Substitutions in a minibinder against a ThiamineS protein

The surface that this binder covers on its target, a ThiamineS protein from Pseudomonadota, is a face of β-strands, bordered by a short helix, several loops and the C-terminal tail. The binder, 90 residues long, lays two helices and a loop across it. All structures and changes in binding described here are predictions from a computational model, not experimental observations.

Target sequence: MPRLTIAPNLRRHVDCPPLQLDGGTVGEVLRAAWQHSPRLQGYVLDEQGAVRQHVMVFVNGQRIHDRLGLSDAVAPADEVQIFQALTGG

Starting binder: SEEEKEELLKLVARILRNLRKKLRKVEKKGAKKGDKEKAIKKILKNAGSDLYELFSNVDPEYITFEEVVEEMEKKDPSAARLLKKAFKAQ

Structure prediction before any mutation:
Amino acid sequence: MPRLTIAPNLRRHVDCPPLQLDGGTVGEVLRAAWQHSPRLQGYVLDEQGAVRQHVMVFVNGQRIHDRLGLSDAVAPADEVQIFQALTGG
Amino acid sequence: SEEEKEELLKLVARILRNLRKKLRKVEKKGAKKGDKEKAIKKILKNAGSDLYELFSNVDPEYITFEEVVEEMEKKDPSAARLLKKAFKAQ
């Protein structure tokens, strides 16, 4: 099962420990994540359903290509990482 | 904030590990020399674009690209060289 980890600064707002989730695409993995941590969706996606400008999503160190459709492939051994940009204030 | 710095360093390391894997795959292929050079350049540029955007969203008072390179040089000098090469390719 793919593994999802989110940056620590997001964990301060949303209770989302590292998870193992079903899904063959980024969108499927993220939809499973919303069921575990519903508030996470608003921090990651904008109203259009696209990854927010200051949020990055990686699959095994590769930034996803499809920020709106979330169609990038995820294999069972892959790690999906959500990184929120660091700000000073 | 120190945890956030560590997560950034881990992500950079994973980006570089993925970059190394892609470069090794290109070297293994029986493709022509010119095709290999084009593939290598594209792979470096793509990784460099990701790194550039990542560091464009990081407050330099928190950590800079140069500081990340310095930390990496202590642990893995060849990774540090690759990091600089990818960043310049963008």

The binder's first helix runs from the target's P8 and R12, across its F83 and F58, to its Q62. The second helix meets the target's M56 and R63, and the following loop lies along the target's tail, from L86 to G88. Every substitution is in the binder, and each variant is compared with the parent sequence, the best design up to that point.

The first variant combines L8H and E53M. Binder L8 rests on target F83, while binder E53 touches target M56 and forms a salt bridge with target R63. Predicted binding is about the same, and the parent sequence stays. The binder shifts position, with the histidine still on F83 and the methionine against the target's M56 and A85. New contacts may offset the lost salt bridge, but the two substitutions cannot be judged separately.

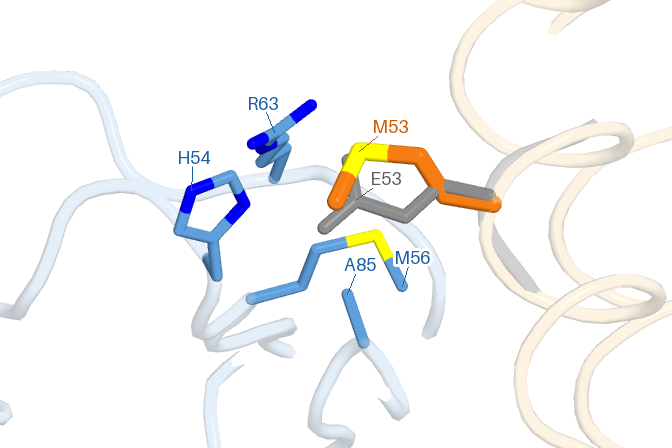
E53M with target H54, M56, R63 and A85, the old binder laid onto the new pose; close-ups show the old side chain in gray, the new in orange and the target in blue. Throughout, dashed lines are the polar contacts of just the one model drawn; only those that persist from model to model count as bonds in the text.

L54D and Y62Q replace a leucine lying on the target's M56 and F83 and a tyrosine lying on its L86. The calculation strongly disfavors the pair and finds no reliable binding arrangement. Burying a carboxylate against nonpolar side chains is costly, which makes L54D a plausible cause, though the loss of the tyrosine ring may contribute.

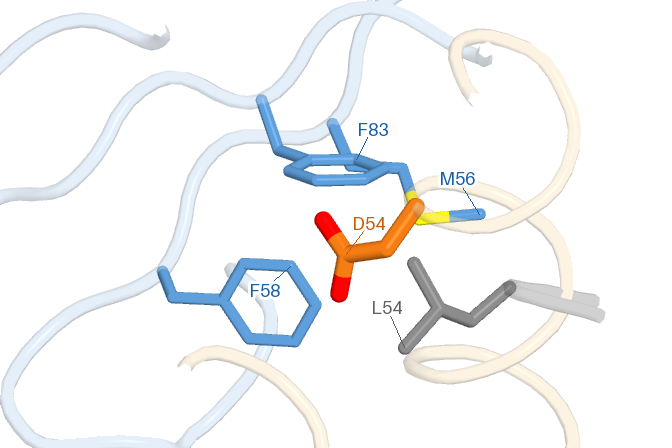
L54D with target M56, F58 and F83, the variant laid onto the parent's pose.

N57M changes an asparagine in the second helix that hydrogen-bonds to target H54, touches target A85 and makes a backbone hydrogen bond with target L86. This variant is predicted to bind much better and becomes the parent sequence. Methionine keeps the backbone bond and lies against the target's H54, M56, F83 and A85. Its long, flexible, nonpolar side chain probably extends the hydrophobic center of the interface, which outweighs the hydrogen bond given up.

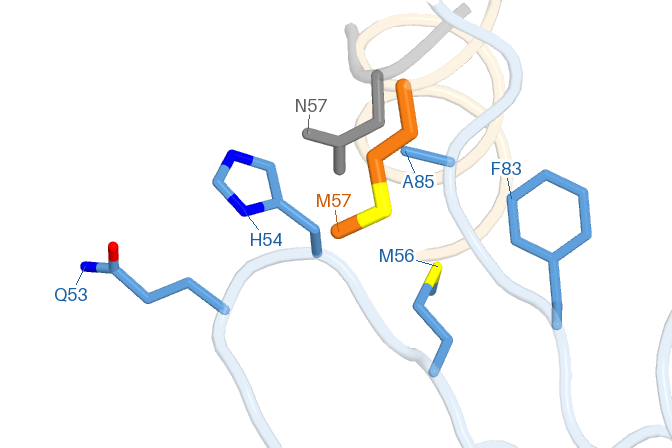
N57M with target Q53, H54, M56, F83 and A85.

In the first helix, L11S replaces a leucine that sits against the target's F58 and F83. The result is expected to be a far weaker binder, and the model cannot place it with confidence. Serine is small and polar, so it presumably leaves both aromatic rings poorly covered.

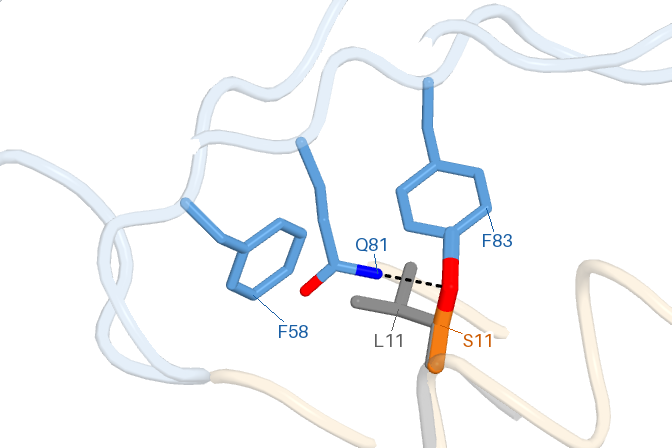
L11S with target F58, Q81 and F83.

R14K comes next, together with E53Y. Binder R14 touches the target's N60 and G61, pairs with its E79 and hydrogen-bonds to its Q81; binder E53 touches target M56 and pairs with target R63. This variant is predicted to bind worse. Lysine keeps the salt bridge and hydrogen-bonds to N60 but loses Q81, while tyrosine lies on M56 and R63 with no charge to offer. Either change could be responsible.

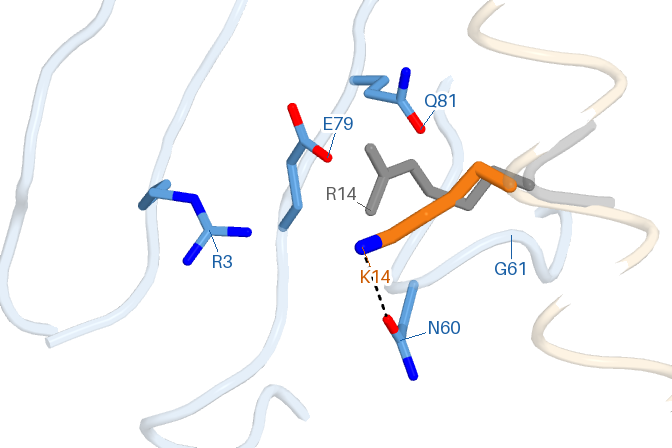
R14K with target R3, N60, G61, E79 and Q81.

Another variant pairs R14K with N18S, which shortens an asparagine touching target G61. The calculation sees little difference, and the parent sequence is retained. Lysine again pairs with target E79, and serine still meets G61. Since lysine is tolerated here, E53Y becomes the likelier source of the previous loss.

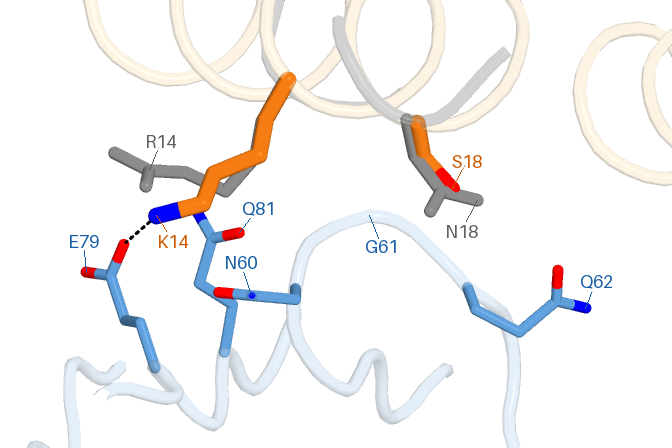
R14K and N18S with target N60, G61, Q62, E79 and Q81.

D50N removes the charge from an aspartate that lies against target R63. It is disfavored by the calculation. The asparagine hydrogen-bonds to the target's Q62 and to the backbone of its G61 and R63, but binder M57 loses target F83 and binder I15 loses target F58. Polar bonds at the rim seem poor compensation for looser central packing and for the loss of a negative charge beside an arginine.

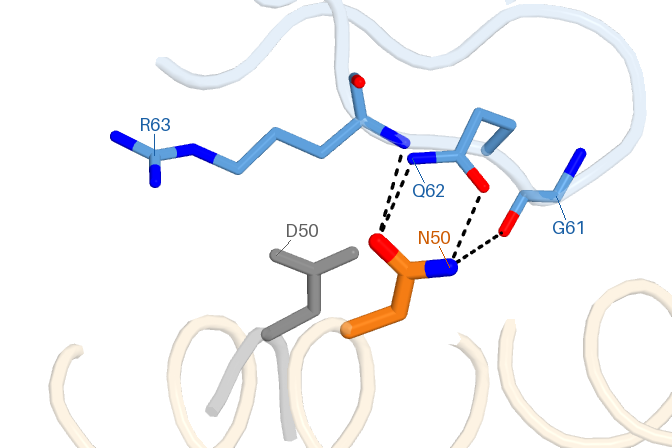
D50N with target G61, Q62 and R63.

E7Q makes a similar acid-to-amide exchange at a glutamate resting on target P8. A weaker binder is expected. Glutamine keeps that contact, adds target A7 and hydrogen-bonds to the backbone of target I82, so the contacts do not explain the loss. The negative charge may be useful near the arginines of the target's short helix.

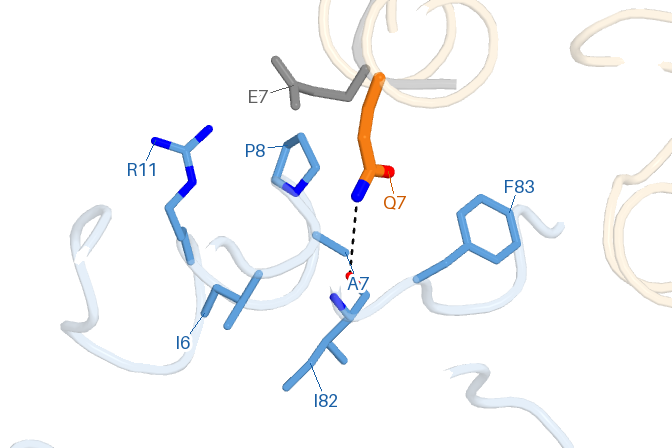
E7Q with target I6, A7, P8, R11, I82 and F83.

E4D and K88A are made together. Binder E4 touches the target's P8 and L86 and pairs with its R12, whereas binder K88, in the fourth helix, has no lasting contact with the target. The variant is predicted to bind better and takes over as the parent sequence. Aspartate gives up P8 but keeps L86 and R12, and binder E3 now also pairs with R12. The shorter acid may let both carboxylates share the arginine, although this variant alone cannot exclude an indirect effect of A88, which stays clear of the target.

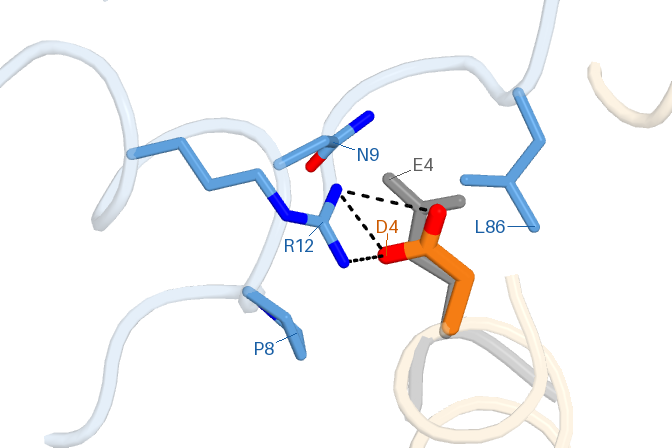
E4D with target P8, N9, R12 and L86.

D50E lengthens the aspartate beside target R63 while keeping its charge. The calculation disfavors it heavily. Glutamate hydrogen-bonds to the target's Q62 and R63 backbone, and binder M57 again comes off target F83. Charge alone is apparently not enough here, and the extra length may disturb how the second helix sits.

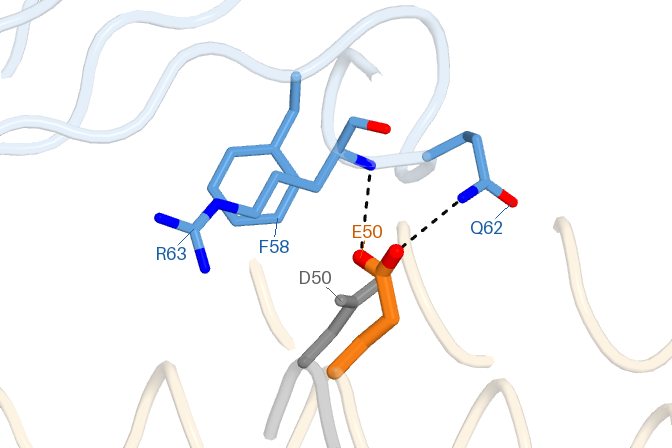
D50E with target F58, Q62 and R63.

N18S is now tried alone, on a parent sequence in which the asparagine touches target G61 and hydrogen-bonds to target Q62. Predicted binding is essentially unchanged, so asparagine stays. Serine keeps only the G61 contact, suggesting that the hydrogen bond is worth little, as is common where water can take its place.

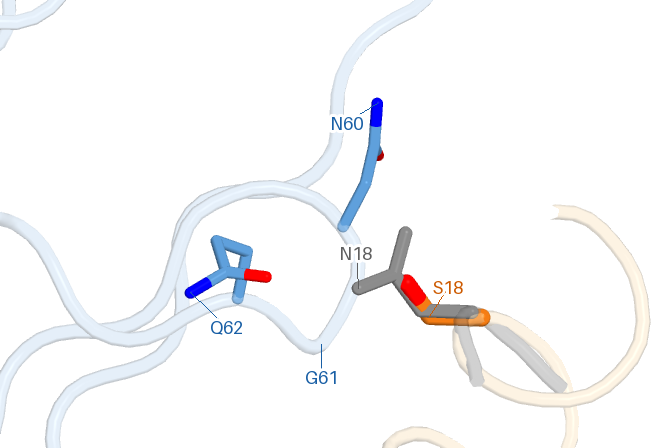
N18S with target N60, G61 and Q62.

E3I and E53D alter two glutamates. Binder E3 touches target P8 and pairs with target R12, and binder E53 touches target M56 and pairs with target R63. Together they are predicted to bind worse. Isoleucine keeps P8 but cannot form a salt bridge, while aspartate keeps its salt bridge but no longer reaches M56. Losing the charge at position 3 is a reasonable explanation, though neither change is isolated.

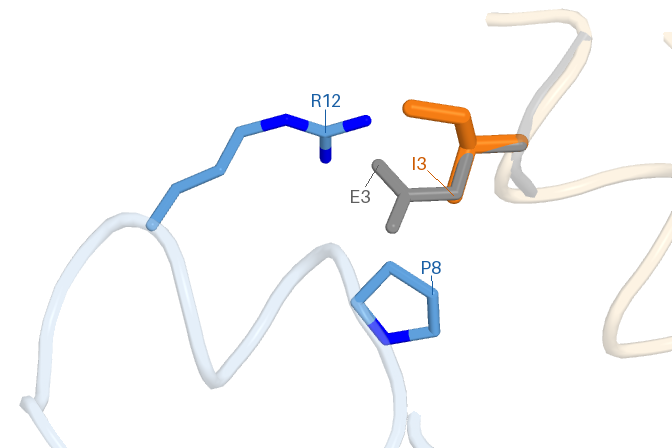
E3I with target P8 and R12.

L8F puts an aromatic ring in place of the leucine on target F83. The calculation favors it, and it is carried forward in the parent sequence. Phenylalanine meets the same partner and no contacts are added elsewhere, so the gain may come from a broader nonpolar surface against the target's ring. Histidine, smaller and more polar, brought no net gain here, though it was accompanied by E53M.

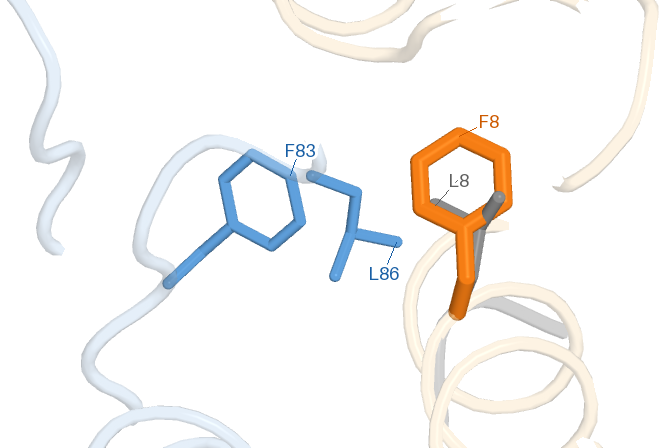
L8F with target F83 and L86.

D4E restores the original glutamate in place of the aspartate that touches target L86 and pairs with target R12, leaving binder A88 as it is. This variant is expected to be a weaker binder. Glutamate regains target P8, but binder E3 loses its salt bridge with R12. The reversal isolates position 4 and supports the idea that the shorter acid drove the earlier gain by leaving room for its neighbor.

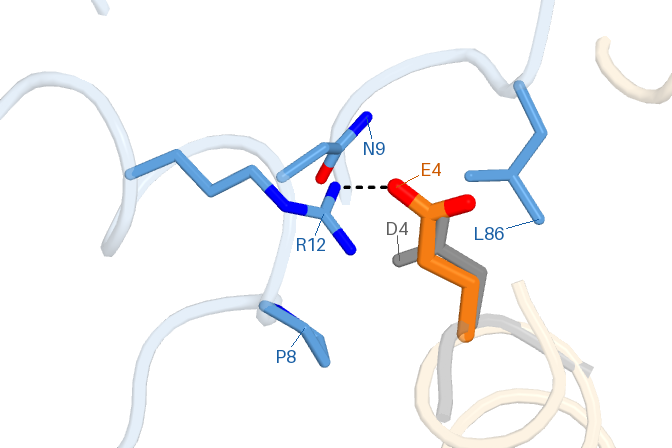
D4E with target P8, N9, R12 and L86.

D50R reverses the charge of the aspartate next to target R63. It is predicted to bind far worse, and no dependable complex emerges. A long, positive side chain would probably both crowd and repel the target's arginine. With asparagine and glutamate also disfavored, the position seems to need a side chain both short and negative.

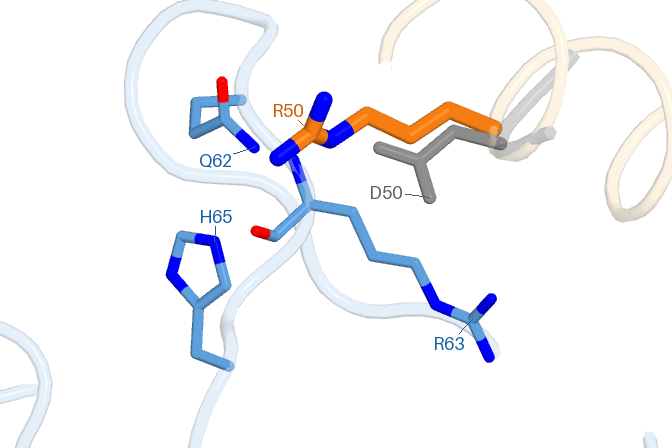
D50R with target Q62, R63 and H65, the variant laid onto the parent's pose.

V58A trims a valine in the binder's loop that rests on target L86. The calculation points to a much weaker binder. Alanine still touches L86, but binder M57 loses target F83 and binder E3 loses target R12. The branched valine likely fills space that keeps the neighboring contacts in position.

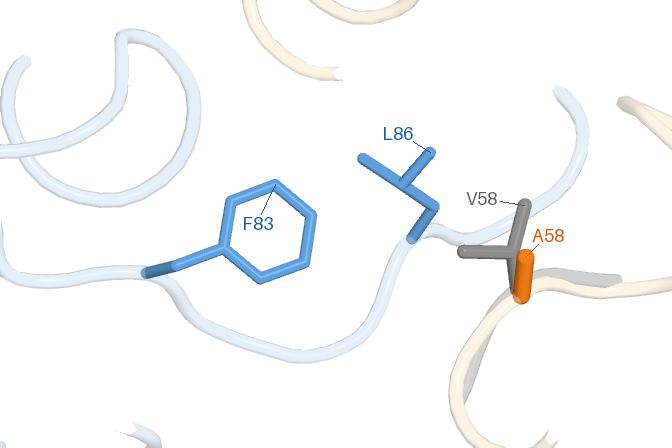
V58A with target F83 and L86.

I15V removes a methyl group from the isoleucine lying on the target's F58 and G61. The variant is neither favored nor disfavored, and the parent sequence stands. Valine keeps both contacts, and binder L54 now also reaches F58, perhaps making up for the lost bulk.

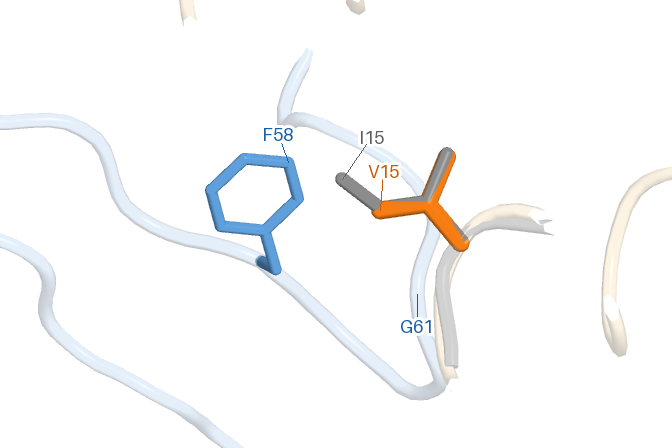
I15V with target F58 and G61.

L54F is combined with D59S. Binder L54 lies on the target's M56 and F83, while binder D59 touches target T87 and hydrogen-bonds to the backbone of the target's L86 and G88. The pair is predicted to bind much worse. Phenylalanine adds target F58 to its contacts, but serine keeps only the backbone bond with L86. The ring may be too bulky, the hold on the tail may be weakened, or both.

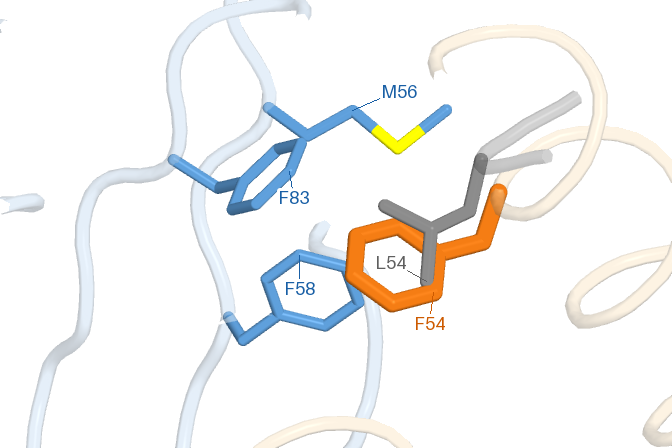
L54F with target M56, F58 and F83.

The best design overall carries E4D, L8F, N57M and K88A. It is predicted to bind much better than the starting design, and its interface is modelled with confidence.

Final binder: SEEDKEEFLKLVARILRNLRKKLRKVEKKGAKKGDKEKAIKKILKNAGSDLYELFSMVDPEYITFEEVVEEMEKKDPSAARLLKKAFAAQ

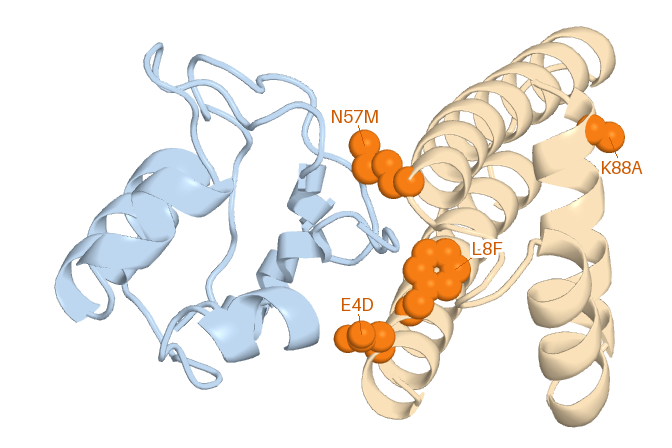
The final complex, with the target in pale blue, the binder in pale orange and the side chains that differ from the start as orange spheres.

For this target, the predictions favor close nonpolar packing over its M56, F58 and F83. In the binder, that means methionine at 57, phenylalanine at 8, leucine at 11 and isoleucine or valine at 15, with valine at 58 against target L86. They also support keeping binder L54, D59 and Y62, though these were changed only in pairs.

At the rim, the predictions favor acids near the target's arginines, and length matters: aspartate at binder positions 4 and 50, glutamate at 7 and, less certainly, at 3 and 53. Binder positions 14 and 18 tolerate lysine and serine, respectively. The changes to avoid, by these calculations, are small side chains at 11 or 58, a neutral, longer or positive residue at 50, and new peripheral hydrogen bonds that come at the expense of packing on target F83.